# Mutating an antibody Fv against a MazG domain

The target was the NTP pyrophosphohydrolase MazG putative catalytic core domain-containing protein of Lacticaseibacillus paracasei.

Target sequence: MNGKEFEALLDDVKNQLKTIRMYANTGDDGNAHGYEDDLYWFVMNAIREKNMTMEQAKQLINESFKARDIDFSHWYE

Starting Fv, with VH and VL each numbered sequentially: VH: EVQLVESGGGLVKPGGSLKLSCAASGFDFLFYRMSWVRQTPEKRLEWVAMIVPDEDSTYYPDSVKGRFTISRDNAKNTLYLQMSSLRSEDTAMYYCARHNPLARIDYWGQGTLVTVSA VL: DIQMTQSPASQSASLGESVTITCLASQTVFNVVAWYQQKPGKSPQLLIYAASKLADGVPSRFSGSGSGTKFSFKISSLQAEDFVSYYCQQGTWSSWTFGGGTKLEIK

Structure prediction before any mutation:
Amino acid sequence: MNGKEFEALLDDVKNQLKTIRMYANTGDDGNAHGYEDDLYWFVMNAIREKNMTMEQAKQLINESFKARDIDFSHWYE
Amino acid sequence: EVQLVESGGGLVKPGGSLKLSCAASGFDFLFYRMSWVRQTPEKRLEWVAMIVPDEDSTYYPDSVKGRFTISRDNAKNTLYLQMSSLRSEDTAMYYCARHNPLARIDYWGQGTLVTVSA
Amino acid sequence: DIQMTQSPASQSASLGESVTITCLASQTVFNVVAWYQQKPGKSPQLLIYAASKLADGVPSRFSGSGSGTKFSFKISSLQAEDFVSYYCQQGTWSSWTFGGGTKLEIK
């Protein structure tokens, strides 16, 4: 995957993280968790469907895992 | 190359049932959140059902809850909508829709028409 | 449920002009708003997501802005093919609602 295409994809992931943080900051853990799930599916689909290097895939995964550091309930109860 | 092809629409009387199908191709169907969105004769768009990739959760607005059931057969790359207790206000074009994050419906089928009339 | 009030319902304009369409959410939806174009006889097509991000292949004359409750969609330098219908949409995990639509007509 060329560098510009990959940077656009990485930017997409960063914007998804921003939305998750916005919901978490208001205590809306249901929406935060829902968008966290969407983010993980998005990254897995990108890796399966797009022609990227292992280094690009690891970077995308590592960026998406920043969602685990956001302060909200990551469990449905 | 992403294609969503709906079928199963038709004329049905109030209180009747229909099952809609959406054949998906050109992407890894198993891993996408999918929904049904309808467009009324007045051109209003209404979301009516959503199903997550792992098939554990389905979601419906109050207007169809208890009457409509979304399901998927991942082996056949097919999305379904079972509609029962149909009403005249359910008359609409029904679209199959693929989701991506941040409220993104990035692919829509061509629709299948459901007419509920006495 | 979150209501999306879209205005105007119809708008007349000339080629080369700019138009702005608005959607008002009944409560905050942050930046989780999309905009769709629908040509007659066709299904909707995604133009804008996350309030301001252009979908792939969408011309730069389309733009979106807003956050919280008020969202704007702008078409600059109107082309003949732009005189169709437009819809806003919010999508929380539990509630997905569309605005009532705007039909754009050529003067």

The structures and binding effects described here were all predicted by computation, and none was measured.

## CDR-L1, CDR-L3 and CDR-H1

The first mutation, VL Phe30Tyr, replaced a ring that lay against target Met22, Tyr23 and Thr26. The mutant was predicted to be on par with the baseline, the best design so far, and the starting Fv kept that role. Tyrosine preserved the packing and added a hydrogen bond to Thr26, which may have been worth little more than a bond to water.

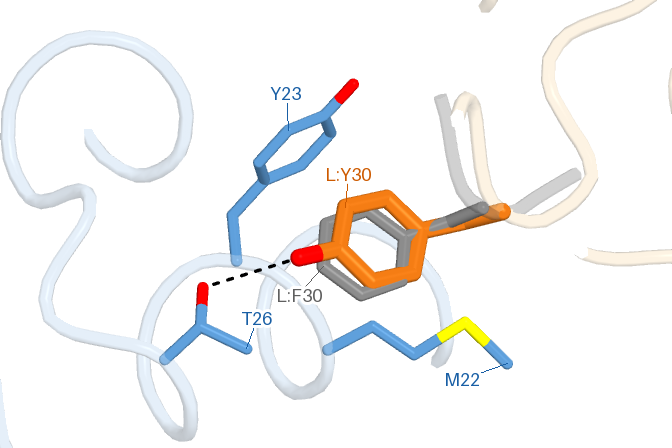
VL Phe30Tyr beside target Met22, Tyr23 and Thr26, with the old side chain gray, the new one orange and target residues blue. Dashes in these pictures mark polar contacts in a single prediction; the discussion ignores those that don't recur across predictions.

VL Val32Arg changed a small residue resting on target Tyr35. The predicted outcome was a steep decline in binding. No reliable pose emerged, possibly because a long, charged side chain could not be accommodated in valine's space.

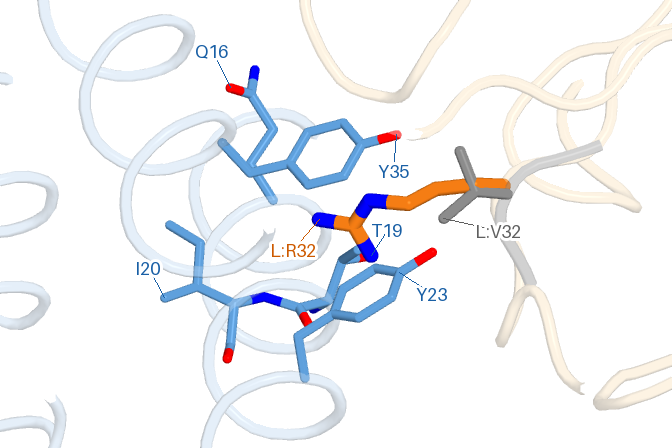
VL Val32Arg laid onto the baseline's pose, with target Gln16, Thr19, Ile20, Tyr23 and Tyr35.

Next came VH Phe31Leu + VL Val29Ala + VL Thr92Ser. Phe31 had packed against target Trp41 and Arg48, its backbone bonding to Asn45, while Val29 grazed target Tyr23 and Thr92 grazed target Asn31 and Tyr35. This mutant was expected to bind less tightly. Its pose was uncertain, so contacts could not show which of the smaller side chains mattered.

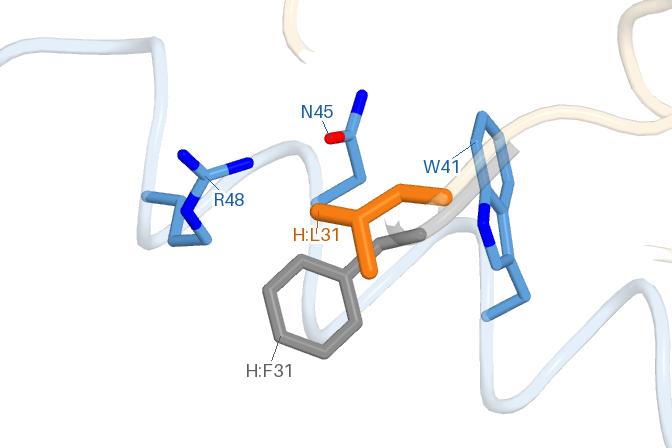
VH Phe31Leu with target Trp41, Asn45 and Arg48.

VH Arg33Ser + VL Asn31Ser + VL Tyr49Arg altered, respectively, a salt bridge to target Asp38, a hydrogen bond to target Thr19 and a faint contact with target Asp12. The mutant was predicted to be a far poorer binder and could not be placed with confidence. Serine cannot form a salt bridge, a plausible cost, although the other mutations may have contributed.

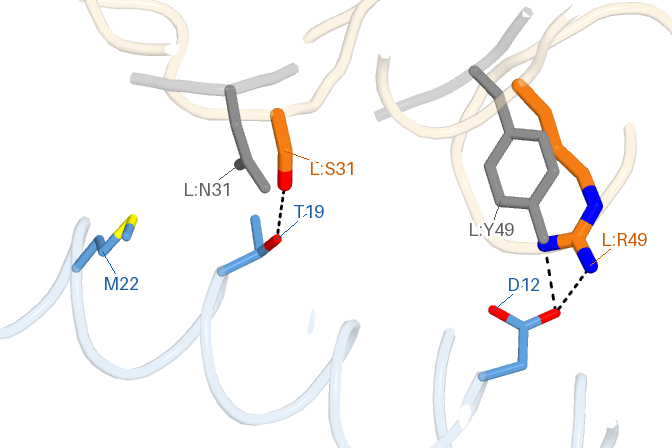
VL Asn31Ser and VL Tyr49Arg with target Asp12, Thr19 and Met22.

VL Gly91Phe added a ring where the backbone hydrogen-bonded to target Tyr35. The computed outcome was essentially no change in binding. That bond survived, but CDR-H3 contacts shifted: VH Leu102 traded target Thr19 for Asp12 and Phe42, while VH Pro101 lost target Gln16 and VH Arg104 lost its salt bridge to Asp12. Gains and losses may have cancelled, and glycine was retained.

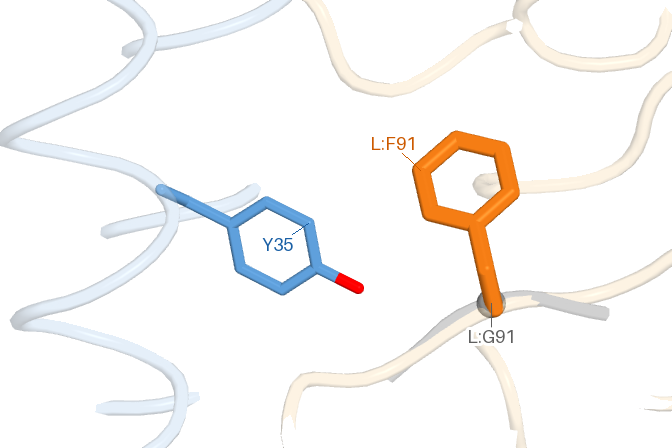
VL Gly91Phe with target Tyr35.

## Around target Asp38, Trp41 and Arg48

In VH Arg33Lys + VH Asn100Leu + VL Lys53Ser, the old arginine had paired with target Asp38, the asparagine had barely reached target Phe42, and the lysine had paired with target Asp11. This mutant was predicted to bind more tightly and became the baseline. Lys33 kept the salt bridge, Leu100 packed against Phe42, and Ser53 hydrogen-bonded to target Asn15 instead of pairing with Asp11. VL Thr92 and Trp93 also gained hydrogen bonds around target Gly34 and Tyr35. Covering an aromatic ring while preserving the Asp38 pairing may have helped, but no mutation could be credited alone.

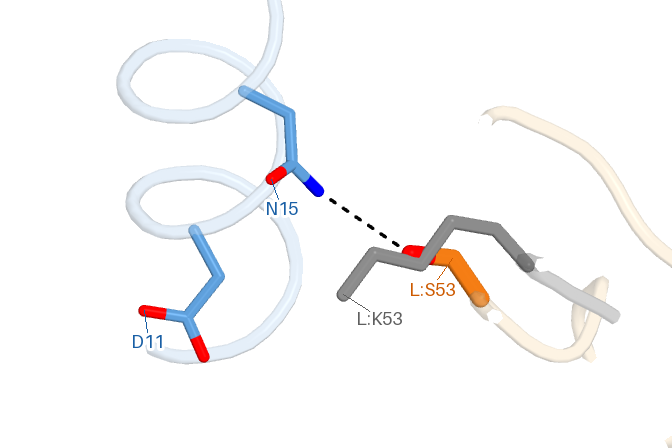
VL Lys53Ser with target Asp11 and Asn15.

VH Asp28Gln + VH Leu102Ala + VL Thr92His followed. Asp28 had formed a salt bridge with target Arg48, Leu102 had nestled among target Asn15, Gln16, Thr19 and Tyr35, and Thr92 had bonded to Tyr35 through its backbone. The model indicated a much poorer binder than the baseline. Gln28 still hydrogen-bonded to Arg48 and His92 engaged target Tyr23, but Ala102 only brushed Tyr35, and VL Tyr49 and Ser53 lost contacts. The space vacated by leucine was a likely, though unproven, cause.

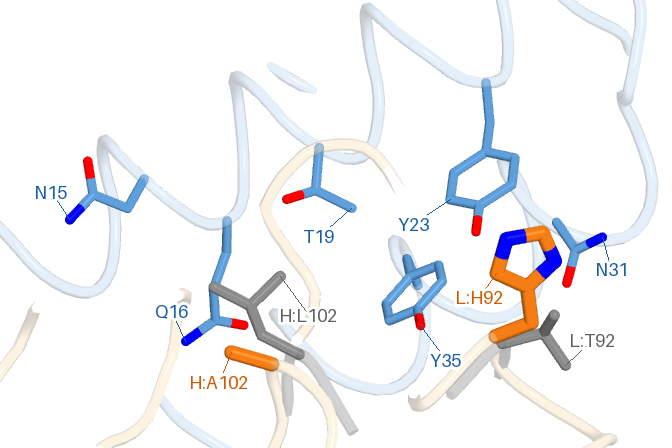
VL Thr92His and VH Leu102Ala with target Asn15, Gln16, Thr19, Tyr23, Asn31 and Tyr35.

VH Pro53Tyr + VH Leu100Ala + VL Tyr49Asn replaced residues lying against target Trp41, Phe42 and Asp12, respectively. The predicted result was a decline in binding. Tyr53 stayed on Trp41 and added a hydrogen bond to target Asp38, but neither Ala100 nor Asn49 held a lasting contact, and VL Thr92 lost its bond to target Tyr35. These losses apparently outweighed the new bond.

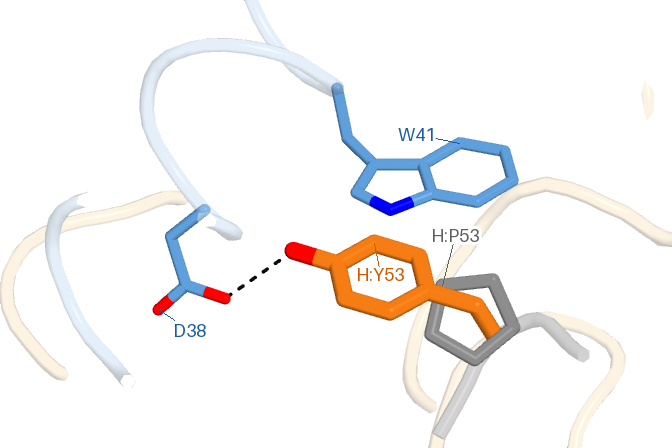
VH Pro53Tyr with target Asp38 and Trp41.

The next mutant was VH Asp28Tyr + VH Phe31Tyr + VL Tyr49Phe. Asp28 had paired with target Arg48 while sitting near the like charge of Glu49; Phe31 had lain on target Trp41 and Arg48, and Tyr49 on target Asp12. It was expected to bind about as tightly as the baseline, which stood. Tyr28 packed against Arg48 and Glu49, Tyr31 added a hydrogen bond to Arg48, and Phe49 remained on Asp12. New packing and relief of repulsion may have offset the lost salt bridge.

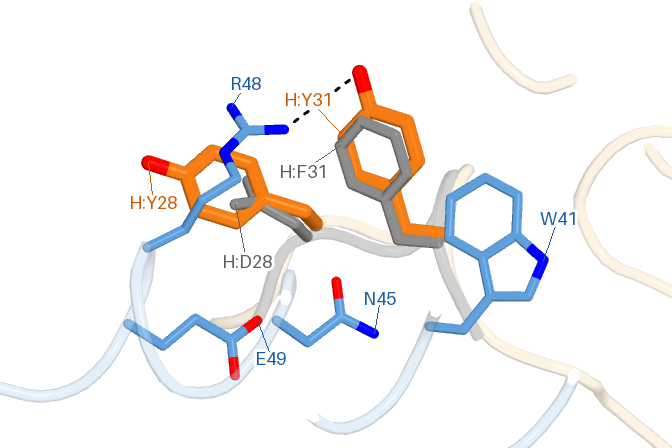
VH Phe31Tyr and VH Asp28Tyr with target Trp41, Asn45, Arg48 and Glu49.

VH Pro53Leu + VH Leu100Asn + VL Phe30His changed the residues resting, in turn, on target Trp41, on Phe42, and on Met22, Tyr23 and Thr26. The mutant was predicted to be on par with the baseline and was not adopted. Leu53 had no persistent contact and Asn100 only skimmed Trp41 and Phe42, while His30 kept the ring's packing and hydrogen-bonded to Thr26. VH Tyr32 took over packing on Trp41 from VH Phe31, perhaps compensating. Leucine at VH 100 thus appeared dispensable in this combination.

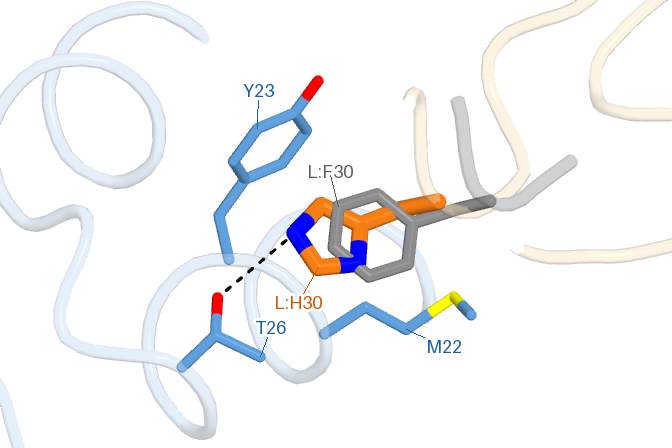
VL Phe30His with target Met22, Tyr23 and Thr26.

In VH Lys33Ile + VL Val32Pro + VL Ser53Lys, the lysine had paired with target Asp38, the valine had lightly touched target Thr19 and Tyr35, and the serine had bonded to target Asn15. The computed outcome was a decline in binding. The Fv adopted a different pose, with Ile33 against Tyr35 and neither Pro32 nor Lys53 in steady contact. Both mutants lacking a positive charge at VH 33 had now fared poorly, suggesting that it helped position the Fv, although each carried other mutations.

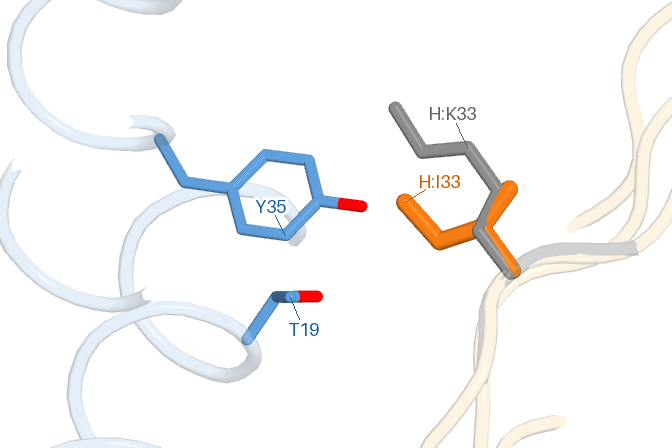
VH Lys33Ile with target Thr19 and Tyr35, the baseline binder laid onto the mutant's pose.

## CDR-H3 and the surrounding loops

VH Ala103Lys lengthened a side chain that had scarcely reached target Tyr35. The mutant was predicted to bind more tightly and became the baseline. Lys103 packed against Tyr35 without forming a salt bridge, so its long hydrocarbon stem may have supplied the benefit. Contacts elsewhere also shifted, with VH Tyr32 packing on target Trp41 in place of VH Phe31 and Pro53.

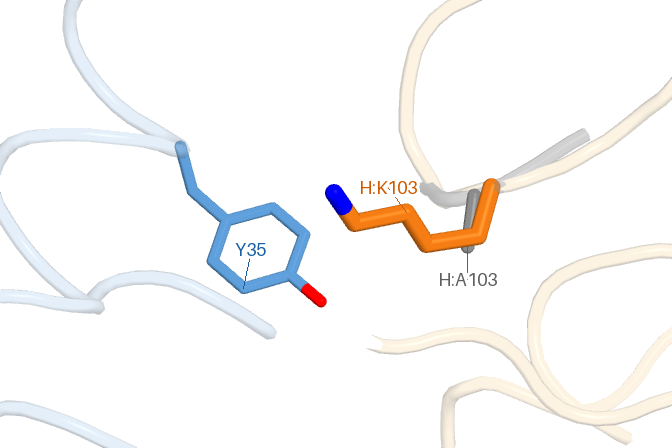
VH Ala103Lys with target Tyr35.

VH Phe27Trp enlarged a residue in marginal contact with target Glu49. The mutant was modelled as roughly equal to the baseline in binding, and phenylalanine stayed. Tryptophan made no sustained contact, suggesting that this position contributed little directly.

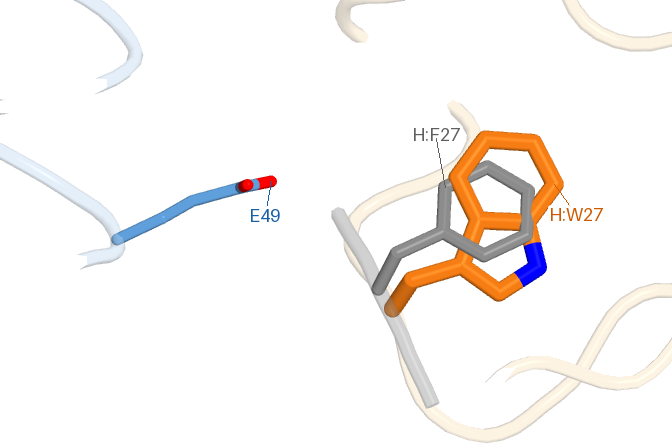
VH Phe27Trp with target Glu49.

VL Asn31Arg replaced a residue that hydrogen-bonded to target Thr19 and packed against Met22. The predicted outcome was a sharp decline in binding. No dependable pose was found. Arginine may have been too long, or repelled by nearby target Lys18. Serine here had also been part of an unfavorable mutant, consistent with a site suited to asparagine's reach.

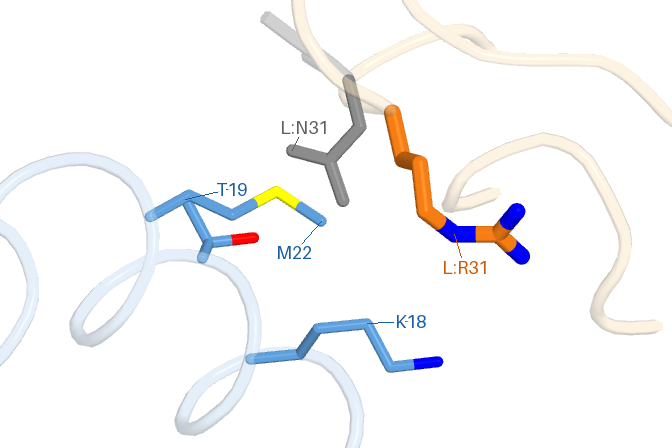
VL Asn31Arg with target Lys18, Thr19 and Met22.

VH Pro101Glu altered a residue packed among target Gln16, Asp38, Trp41 and Phe42. This mutant was expected to bind far less tightly. Its placement was unresolved, but glutamate would have brought negative charge into a partly aromatic site near Asp38, and removed proline's restraint on the loop.

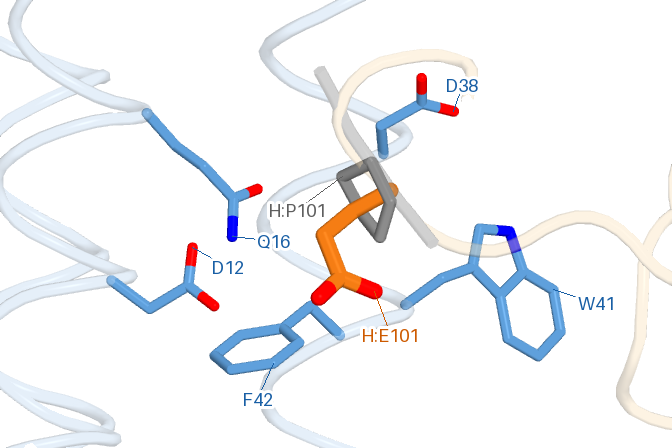
VH Pro101Glu with target Asp12, Gln16, Asp38, Trp41 and Phe42.

VH Leu102Phe put a ring where leucine had contacted target Asn15, Gln16, Thr19 and Tyr35. The mutant was predicted to be a far poorer binder, and it yielded no trustworthy pose. Together with the earlier alanine-containing mutant, this suggested a close fit that alanine underfilled and phenylalanine crowded.

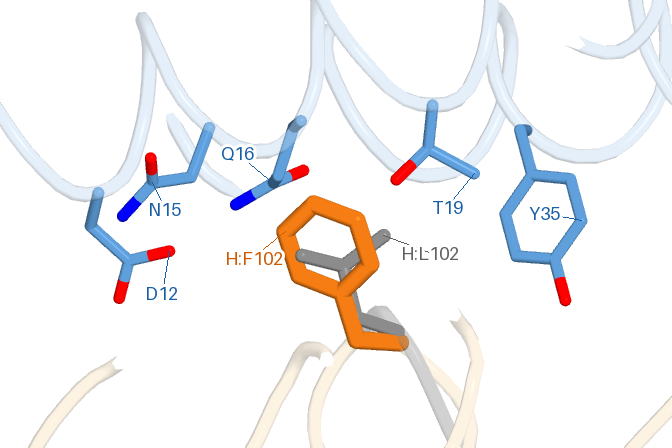
VH Leu102Phe with target Asp12, Asn15, Gln16, Thr19 and Tyr35.

## CDR-H1 and CDR-L2

In VH Asp28Trp + VH Phe31Asp + VL Ser53Gln, Asp28 had paired with target Arg48 close to Glu49, Phe31 had packed on Arg48 with its backbone bonded to target Trp41, and Ser53 had bonded to target Asn15. The predicted outcome was an improvement in binding, and the mutant became the baseline. Trp28 lay against Arg48 and Glu49, with a backbone hydrogen bond to the latter. Asp31 took over the Arg48 salt bridge and kept the backbone bond to Trp41. Gln53 both bonded to and packed on Asn15, while VL Tyr49 lost its packing there. Moving the acid may have preserved attraction to Arg48 while easing repulsion from Glu49, though the mutations were not tested separately.

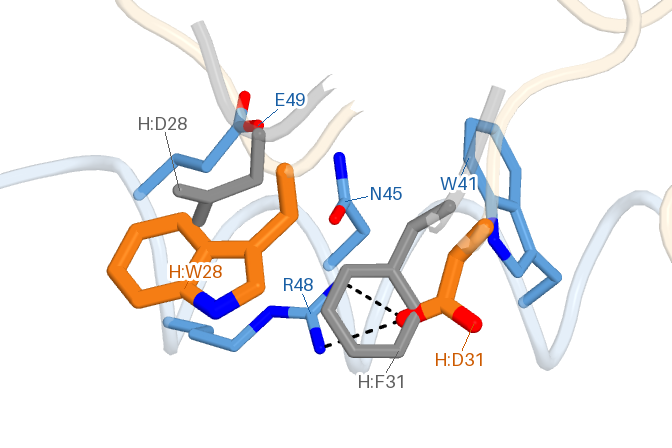
VH Asp28Trp and VH Phe31Asp with target Trp41, Asn45, Arg48 and Glu49.

## The interface as a whole

That mutant was the best design overall, with a confidently modelled interface and far better predicted binding than the starting Fv. It carried VH Asp28Trp + Phe31Asp + Arg33Lys + Asn100Leu + Ala103Lys, together with VL Lys53Gln.

Final sequence: VH: EVQLVESGGGLVKPGGSLKLSCAASGFWFLDYKMSWVRQTPEKRLEWVAMIVPDEDSTYYPDSVKGRFTISRDNAKNTLYLQMSSLRSEDTAMYYCARHLPLKRIDYWGQGTLVTVSA VL: DIQMTQSPASQSASLGESVTITCLASQTVFNVVAWYQQKPGKSPQLLIYAASQLADGVPSRFSGSGSGTKFSFKISSLQAEDFVSYYCQQGTWSSWTFGGGTKLEIK

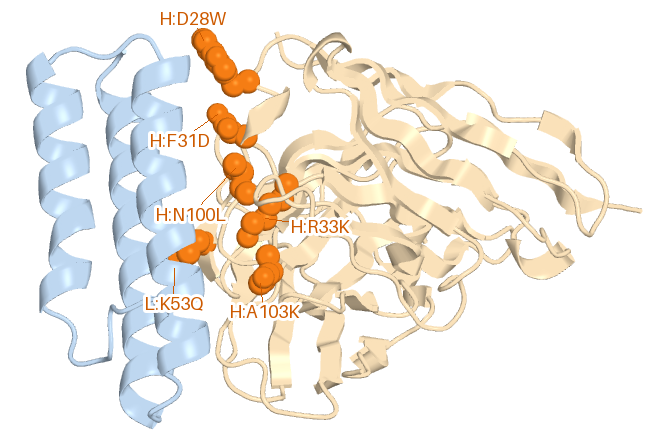
The final complex, with the target pale blue, the binder pale orange and side chains differing from the start shown as orange spheres.

Against this helical surface, the predictions favored a closely fitted CDR-H3: VH Pro101 beside target Trp41 and Phe42, VH Leu102 between target Asn15, Gln16, Thr19 and Tyr35, and a long side chain, lysine, at VH 103 against Tyr35. Lys103 was the only gain isolated by a single mutation. VH Leu100 added packing but seemed less essential.

The favored designs also matched the target's charges, with VH Lys33 facing Asp38, VH Arg104 facing Asp12 and VH Asp31 facing Arg48. Aromatic residues supplied broad contact: VH Trp28 on target Arg48 and Glu49, VH Tyr32 on Trp41, Asn45 and Glu49, VL Tyr49 on Asp12, and VL Trp93 on Gly34, Tyr35 and Asp38. At VL 30, each ring tried was tolerated beside target Tyr23 and Thr26. Neutral polar side chains suited target Thr19 and Asn15, met by VL Asn31 and VL Gln53.

The predictions argued most clearly against arginine at VL 31 or 32, glutamate at VH 101 and phenylalanine at VH 102. On the weaker evidence of combined mutations, they also disfavored shrinking VH 102, removing the charge at VH 33 and losing the ring at VL 49. Extra hydrogen bonds brought no dependable gain; the predictions favored side chains whose size and charge matched their surroundings.